# Editing an antibody against a GIY-YIG domain-containing protein

The surface covered here takes in a stretch of helix near the target's C-terminus, the loop that follows it and a neighboring strand. The protein is a GIY-YIG domain-containing protein, and its binder is an antibody Fv. All structures and outcomes below come from computation, not from measurements of binding.

Target: MTINNQKSLNNELCKIKNKPPTWSLYIVQTRFGHWYTGITVDVARRIATHQAGKGAKNLKGKGPLMLIHQQQVGTKSDASKLEYAIKKLPRAKKEAYVAAFKEGVNTAEFVKS

Starting antibody: VH: QVQLVQSGAELKKPGSSVKVSCKASGYTFTDDYINWVKQAPGQGLEWIGRINTKSGKTHYNQDFKDKATLTVDKSTNTAYMELSSLRSEDTAVYYCARRGNQSLDDWGQGTLVTVSS VL: DIQMTQSPSTLSASVGDRVTITCKASENTGQPLSWYQQKPGKAPKLLIYGTFFLQTGVPSRFSGSGSGTDFTLTISSLQPDDFATYYCGQLHNYSFTFGQGTKVEVK

Computed backbone of the complex, before any changes:
């Protein structure tokens, strides 16, 4: 997977162009099969931080981590709202959300409260 | 480094069929979809369909659902596209491409299929 | 399925020019857009993904913008290597759709 190099360079290019960063939502799977949902401006860098044990407390010691999903969202506010909605979904519905997103299907209905 | 290597050019007669291969390397083959794209001489890009390399499930552009059949062989990391009942308008370069998320990130070199009597 | 309409179909430009290519979707899908560059006899190459982000190895003179139905590819200062045909593309409801292409040629 070449995500680390691509995403780091993209974040730097956005800053050079005086463009506000685009926030992304991501999901990783721990070695135990648990899914963790987060947001960041640089998915590759954030995952590297988690792999090194310097990220979220509940991911410490649970590597190797597998990237299950990522999507560009937009503003931090929009990404935070989506993160909250996805975290509430049971695992089966998170899986359905990810599958729908990968096919370009509208995912709004999956995350309605 | 991701590579998609396609089979060589084909010269075919009308009414026959052709099977183009696309061998993938440099990534986990079952993680991403393989898409196929047609480009007729002097024309733009036209999406044919995609195959989920893990499940084998396909989705086709409606214009190609009776023309193209997509398959995979996971043991050789190879995707295939078969074109049936070839006609002159099927003359084109055909590309395979890897879709990891929502873009066609890596492309094969293309396979020219020429249909002439 | 959606239709993607690019403008212009052909664009004549000189080295150093600012080039702008637009892509209009027939409906707002809420999906990101990608841009591709193709030179004669070569496979297309991904330039921009996620509407804004440069693919690895793409020069910083390229940028993408837009949302909804209206998207733009910009080349801030055209270089000799940039004479090519450009395509937009979008995934929506299992189907991928390309724009018809924009040829950027020497003035």
């Amino acid at each position: 997977m070449t995500i680390n190099n691509q995403k780091s360079l993209n974040n730097e290019l956005c800053k050079i162009k005086n463009k506000p960063p685009t926030w992304s939502l991501y999901i990783v799977q721990t070695r135990f099969g648990h899914w963790y949902t987060g947001i960041t401006v640089d998915v590759a860098r954030r995952i590297a931080t988690h792999q090194a044990g310097k990220g979220a407390k509940n991911l410490k010691g649970k590597g190797p981590l597998m990237l299950i999903h990522q999507q560009q969202v937009g503003t931090k506010s929009d990404a935070s709202k989506l993160e909250y909605a996805i975290k509430k979904l049971p695992r089966a519905k998170k899986e359905a959300y990810v599958a729908a997103f990968k096919e370009g299907v509208n995912t709004a209905e999956f995350v309605k409260s | 480094q991701v590579q998609l290597v396609q089979s060589g050019a084909e010269l075919k007669k009308p009414g026959s069929s052709v099977k183009v291969s696309c061998k993938a390397s440099g990534y986990t083959f079952t993680d991403d979809y393989i898409n196929w794209v047609k480009q007729a001489p002097g024309q733009g890009l036209e999406w044919i369909g995609r195959i989920n390399t893990k499940s084998g499930k396909t989705h086709y552009n409606q214009d190609f659902k009776d023309k193209a059949t997509l398959t995979v062989d996971k043991s050789t990391n190879t995707a295939y596209m078969e074109l049936s009942s070839l006609r002159s308008e099927d003359t084109a370069v055909y590309y395979c491409a890897r879709r990891g998320n929502q873009s066609l990130d890596d492309w094969g070199q293309g396979t020219l299929v020429t249909v002439s009597s | 399925d959606i239709q993607m309409t690019q403008s212009p179909s052909t664009l004549s430009a000189s080295v150093g020019d600012r080039v702008t290519i637009t892509c209009k979707a027939s409906e707002n899908t809420g999906q990101p857009l990608s841009w591709y560059q193709q030179k004669p006899g070569k496979a297309p190459k991904l330039l921009i993904y996620g509407t804004f982000f440069l693919q690895t190895g793409v020069p910083s003179r390229f940028s993408g913008s837009g949302s909804g139905t209206d998207f733009t590819l910009t080349i801030s200062s055209l270089q000799p290597d940039d004479f090519a045909t450009y395509y937009c593309g979008q995934l929506h409801n299992y189907s991928f759709t390309f724009g018809q292409g924009t040829k950027v040629e020497v003035k």

HC and LC mark the antibody's heavy and light chains, each numbered sequentially; residues without either label are the target's. Each variant is built on and compared with the current lead, initially the starting antibody.

1. HC R99Q + LC F53K + LC L91I is more likely to bind, by the model, and becomes the current lead. In CDR-H3, HC Gln99 keeps the hydrogen bond to the Lys102 backbone but cannot form arginine's salt bridge with Glu103. LC Lys53 gives up most of the phenylalanine's packing, while LC Ile91 sits against Glu103 and Gly104 as leucine did. The antibody shifts, gaining hydrogen bonds to Gly104 and Gln72 that may offset these losses.

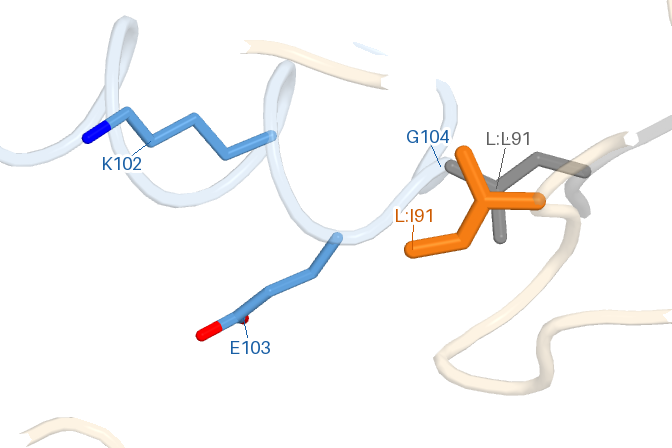
LC L91I beside Lys102, Glu103 and Gly104, with the old side chain gray, the new one orange and target residues blue. Dashes in these pictures mark polar contacts in a single prediction; only those that persist from model to model count as bonds in the text.

2. With HC Y33P + LC I91W + LC Y94V, predicted binding is far less likely. All three original residues pack against Glu103, and HC Tyr33 also hydrogen-bonds to it. The variant cannot be placed reliably, perhaps because it loses both tyrosine rings around that glutamate.

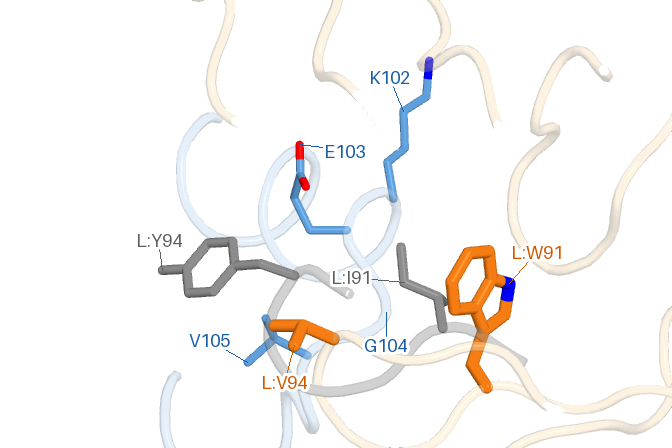
LC Y94V + LC I91W near Glu103, Gly104 and Val105.

3. HC Y33I + LC I91P + LC Y94R is also much less likely to bind in the model. Different chemistry at the same positions again leaves the complex uncertain. The shared removal of both aromatics is suggestive, though proline could also strain CDR-L3.

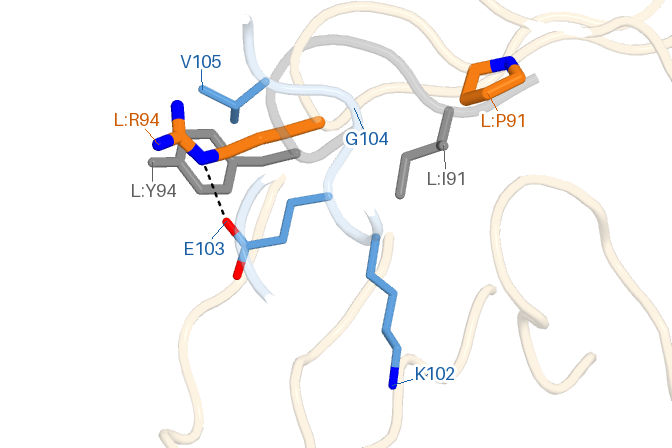
LC Y94R + LC I91P near Glu103, Gly104 and Val105.

4. HC N52E + LC K53F + LC I91R leaves the predicted chance of binding about the same, so the lead stays. HC Glu52 brings a like charge close to Glu103, and LC Arg91 packs against Glu103 but not Gly104. LC Phe53 only grazes Ser24. A restored salt bridge from HC Arg50 to Glu103 may compensate.

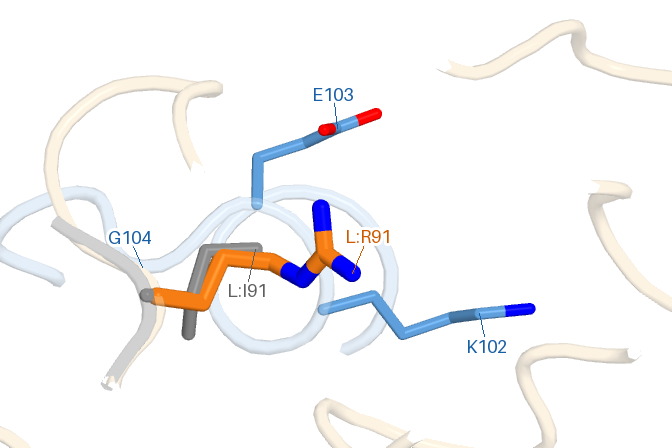
LC I91R beside Lys102, Glu103 and Gly104.

5. The model finds HC D31H + HC R50E + LC Y94T about as likely to bind as the lead, which is retained. HC His31 adds packing against Met66 and Ile68, possibly balancing the repulsion between HC Glu50 and Glu103. LC Thr94 loses the tyrosine's packing but keeps its backbone hydrogen bond to Glu103, so that ring appears dispensable here.

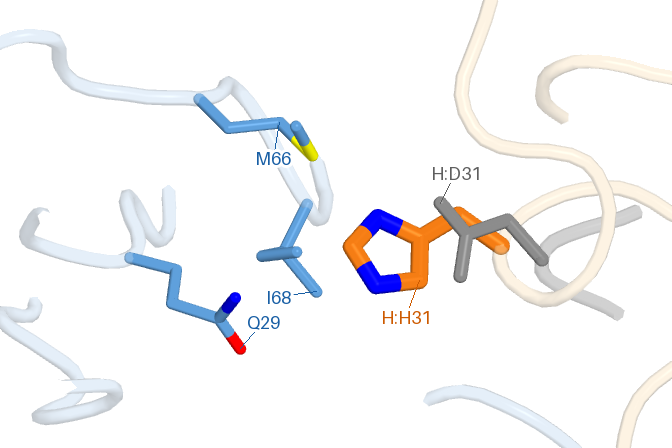
HC D31H with Gln29, Met66 and Ile68.

6. HC R50N + HC G100D + HC Q102E makes binding far less likely, by the model. In the lead, HC Gly100 hydrogen-bonds to Lys102, and HC Gln102 holds Phe101. No dependable arrangement emerges for the variant; new acids in CDR-H3 may sit badly near Glu103 and the helix's backbone carbonyls.

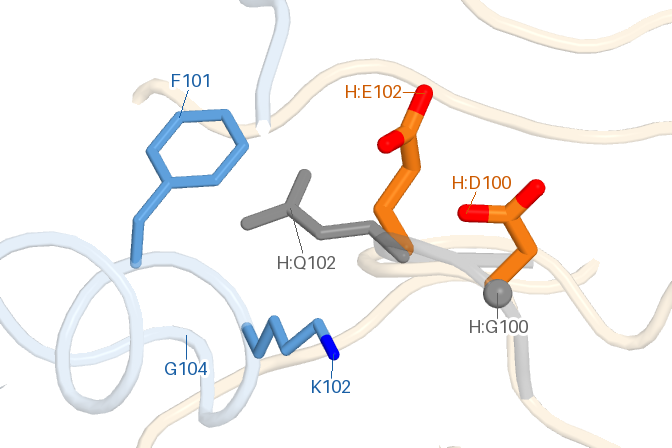
HC Q102E + HC G100D, overlaid on the lead's pose, with Phe101, Lys102 and Gly104.

7. HC Q99R + LC L33V + LC K53F is predicted to be less likely to bind. Yet HC Arg99 and HC Arg50 both pair with Glu103, and LC Phe53 packs against Gln72. LC Val33 makes no lasting contact. The antibody moves and loses LC Gly50's hydrogen bond to Gln72, but so does variant 4 lose that bond without penalty, leaving the decline unexplained.

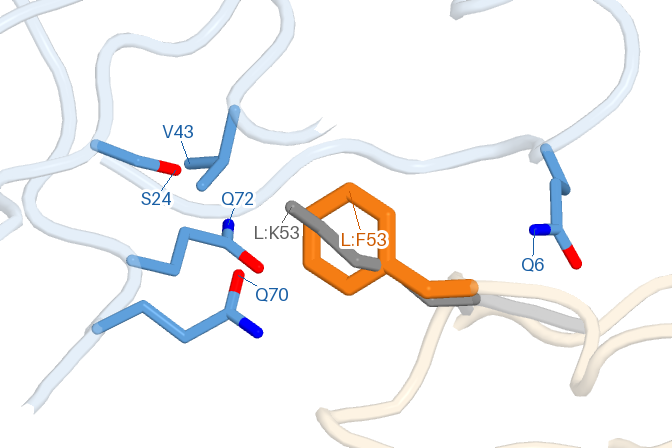
LC K53F with Ser24, Gln70 and Gln72.

8. HC Y33F + HC Q99R + LC G50R raises the modelled likelihood of binding and takes over as lead. HC Phe33 still packs against Glu103 without the tyrosine's hydrogen bond, and both heavy-chain arginines form salt bridges with it as the antibody shifts. In CDR-L2, LC Arg50 trades glycine's bond to Gln72 for packing against Gln70. Since variant 7 has the same salt bridges, they seem insufficient alone.

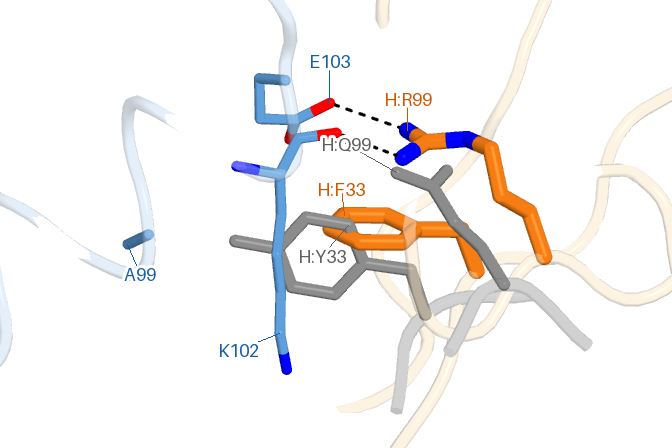
HC Y33F + HC Q99R beside Ala99, Lys102 and Glu103.

9. For HC R99G + HC G100N + LC F52L, the model makes binding less likely. HC Gly99 has no side chain to reach Lys102 or Glu103, HC Asn100 finds no steady partner, and LC Leu52 only brushes Gln72. HC Phe33 and HC Gln102 also disengage, suggesting that the heavy chain's grip has loosened.

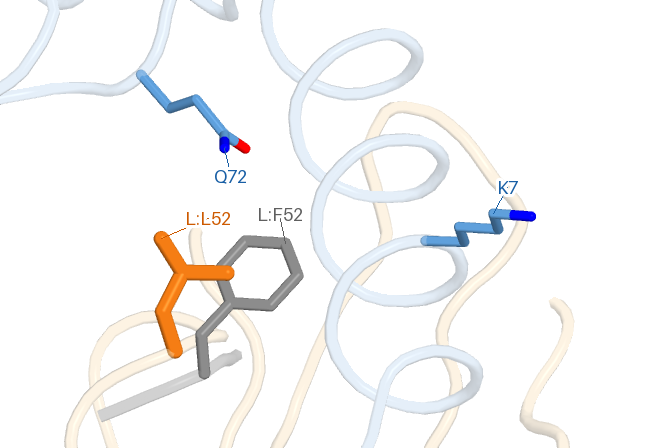
LC F52L with Lys7 and Gln72.

10. HC R99E + LC R50L + LC I91R is far less likely to bind, according to the model. HC Glu99 loses arginine's hold on Lys102 and Glu103, and HC Phe33 leaves Glu103. LC Leu50 still meets Gln70, and LC Arg91 still meets Glu103. Because variant 4 tolerates LC Arg91, charge reversal in CDR-H3 is the more plausible cause.

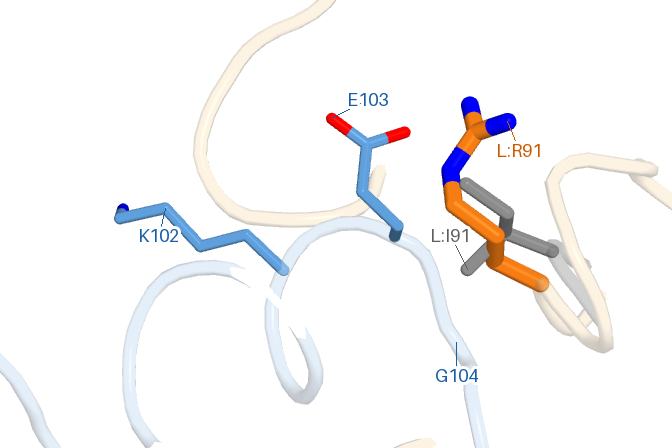
LC I91R with Lys102, Glu103 and Gly104.

11. HC I34M + LC G30N + LC F52D is more likely to bind, by the model, and is carried forward. The edited residues contribute little directly: HC Met34 stays off the target, LC Asn30 skims Gln71 and Phe101, and LC Asp52 loses most of the packing against Gln72. The benefit may be indirect, as LC Gln31 now packs against Phe101 and bonds to its backbone, while LC Arg50 hydrogen-bonds to Gln70.

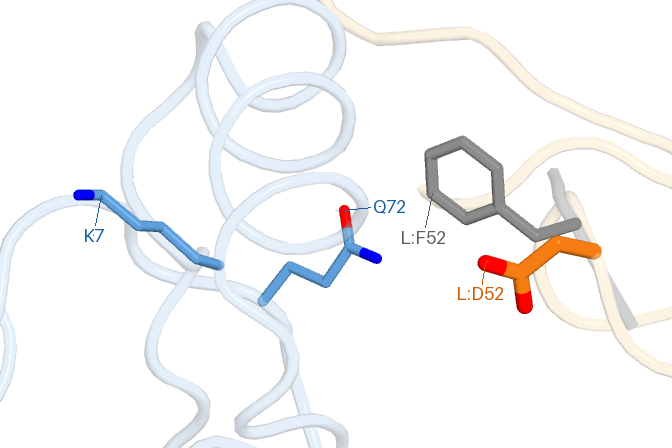
LC F52D with Lys7 and Gln72.

12. Predicted binding becomes much less likely with HC R99K + LC Q31W + LC Y94T, and the complex is left unresolved. Lysine keeps the charge but lacks arginine's reach and branched hydrogen-bond donors. Tryptophan may crowd LC Gln31's place between Phe101 and Gly104. LC Thr94 is tolerated in variant 5, making it the weaker suspect.

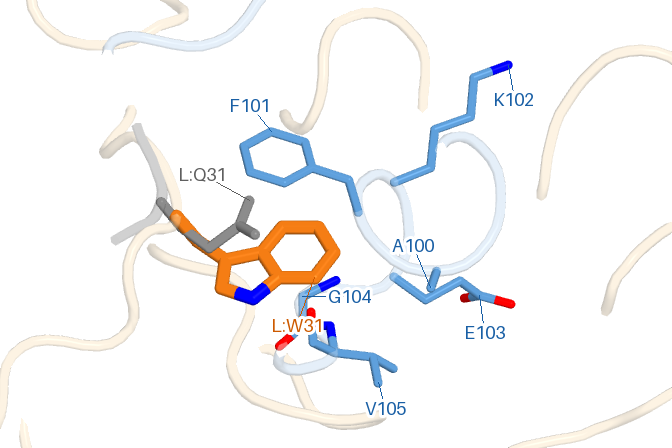
LC Q31W, overlaid on the lead's pose, with the target segment from Ala100 to Val105.

13. HC F33W + LC Q31E + LC R50G leaves the antibody far less likely to bind in the model, with no reliable placement. Glutamate cannot donate a side-chain hydrogen bond to the Phe101 backbone, glycine removes the side chain that meets Gln70, and tryptophan adds bulk beside Glu103. Any of these could contribute.

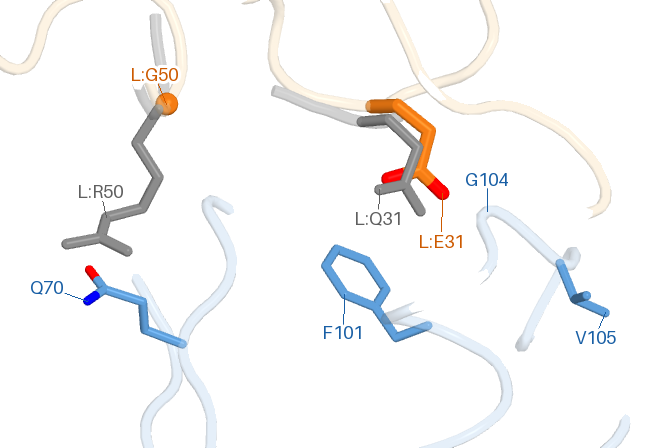
LC Q31E + LC R50G, overlaid on the lead's pose, with Gln70, Phe101, Gly104 and Val105.

14. The modelled chance of binding falls sharply with HC G100M + LC Q31F + LC I91V. LC Phe31 packs against Phe101, Gly104 and Val105 but loses the hydrogen bond. The smaller LC Val91 hardly reaches Glu103 and Gly104, HC Met100 finds no partner, and HC Arg99 loses its salt bridge. Extra aromatic packing apparently cannot cover these losses.

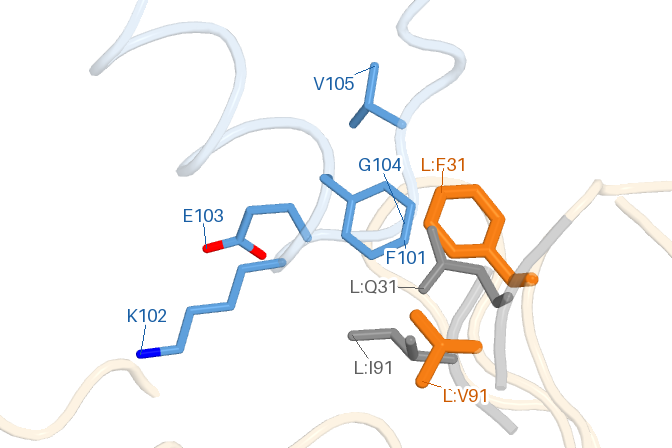
LC Q31F + LC I91V along the target segment from Phe101 to Val105.

15. LC Q31R + LC H92T + LC N93Q is much less likely to bind, by the model, and its position is uncertain. Arginine may be too long for LC Gln31's site. In the lead, LC His92 lightly touches Glu103 and Gly104, and LC Asn93 pairs backbones with Gly104, an interaction that reshaping CDR-L3 could disturb.

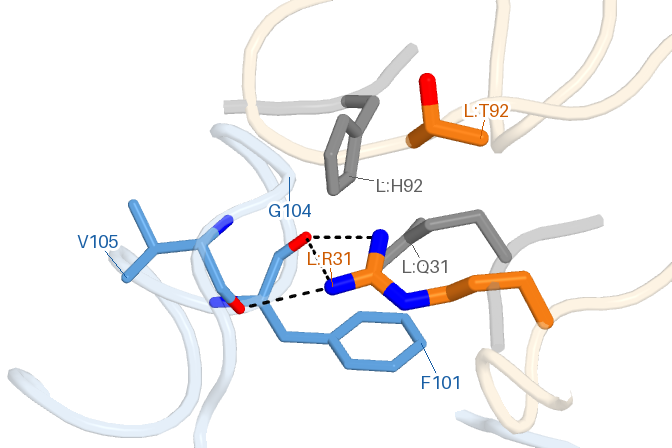
LC Q31R + LC H92T near Phe101, Gly104 and Val105.

Variant 11 is the best overall and is predicted to be far more likely to bind than the start, though its interface is only moderately certain. It carries HC Y33F + HC I34M + LC G30N + LC G50R + LC F52D + LC F53K + LC L91I.

Final antibody: VH: QVQLVQSGAELKKPGSSVKVSCKASGYTFTDDFMNWVKQAPGQGLEWIGRINTKSGKTHYNQDFKDKATLTVDKSTNTAYMELSSLRSEDTAVYYCARRGNQSLDDWGQGTLVTVSS VL: DIQMTQSPSTLSASVGDRVTITCKASENTNQPLSWYQQKPGKAPKLLIYRTDKLQTGVPSRFSGSGSGTDFTLTISSLQPDDFATYYCGQIHNYSFTFGQGTKVEVK

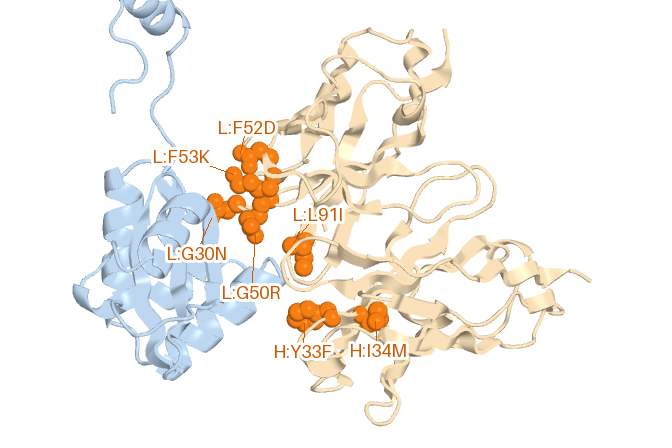
The final complex, with the target pale blue, the antibody pale orange and side chains that differ from the start as orange spheres.

The predictions favor a binder centered on Glu103, with arginines at HC 50 and HC 99 for salt bridges, a phenyl ring at HC 33 and a branched hydrophobic side chain at LC 91. Exposed backbone suits hydrogen-bond partners: HC Arg99 for Lys102, LC Gln31 for Phe101, and the backbone of LC Asn93 and LC Tyr94 for Gly104 and Glu103. LC Arg50 extends the interface to Gln70.

They disfavor acids in CDR-H3, replacing LC Gln31, and removing the rings at HC 33 and LC 94 together. Because edits always come in groups, these preferences remain inferences.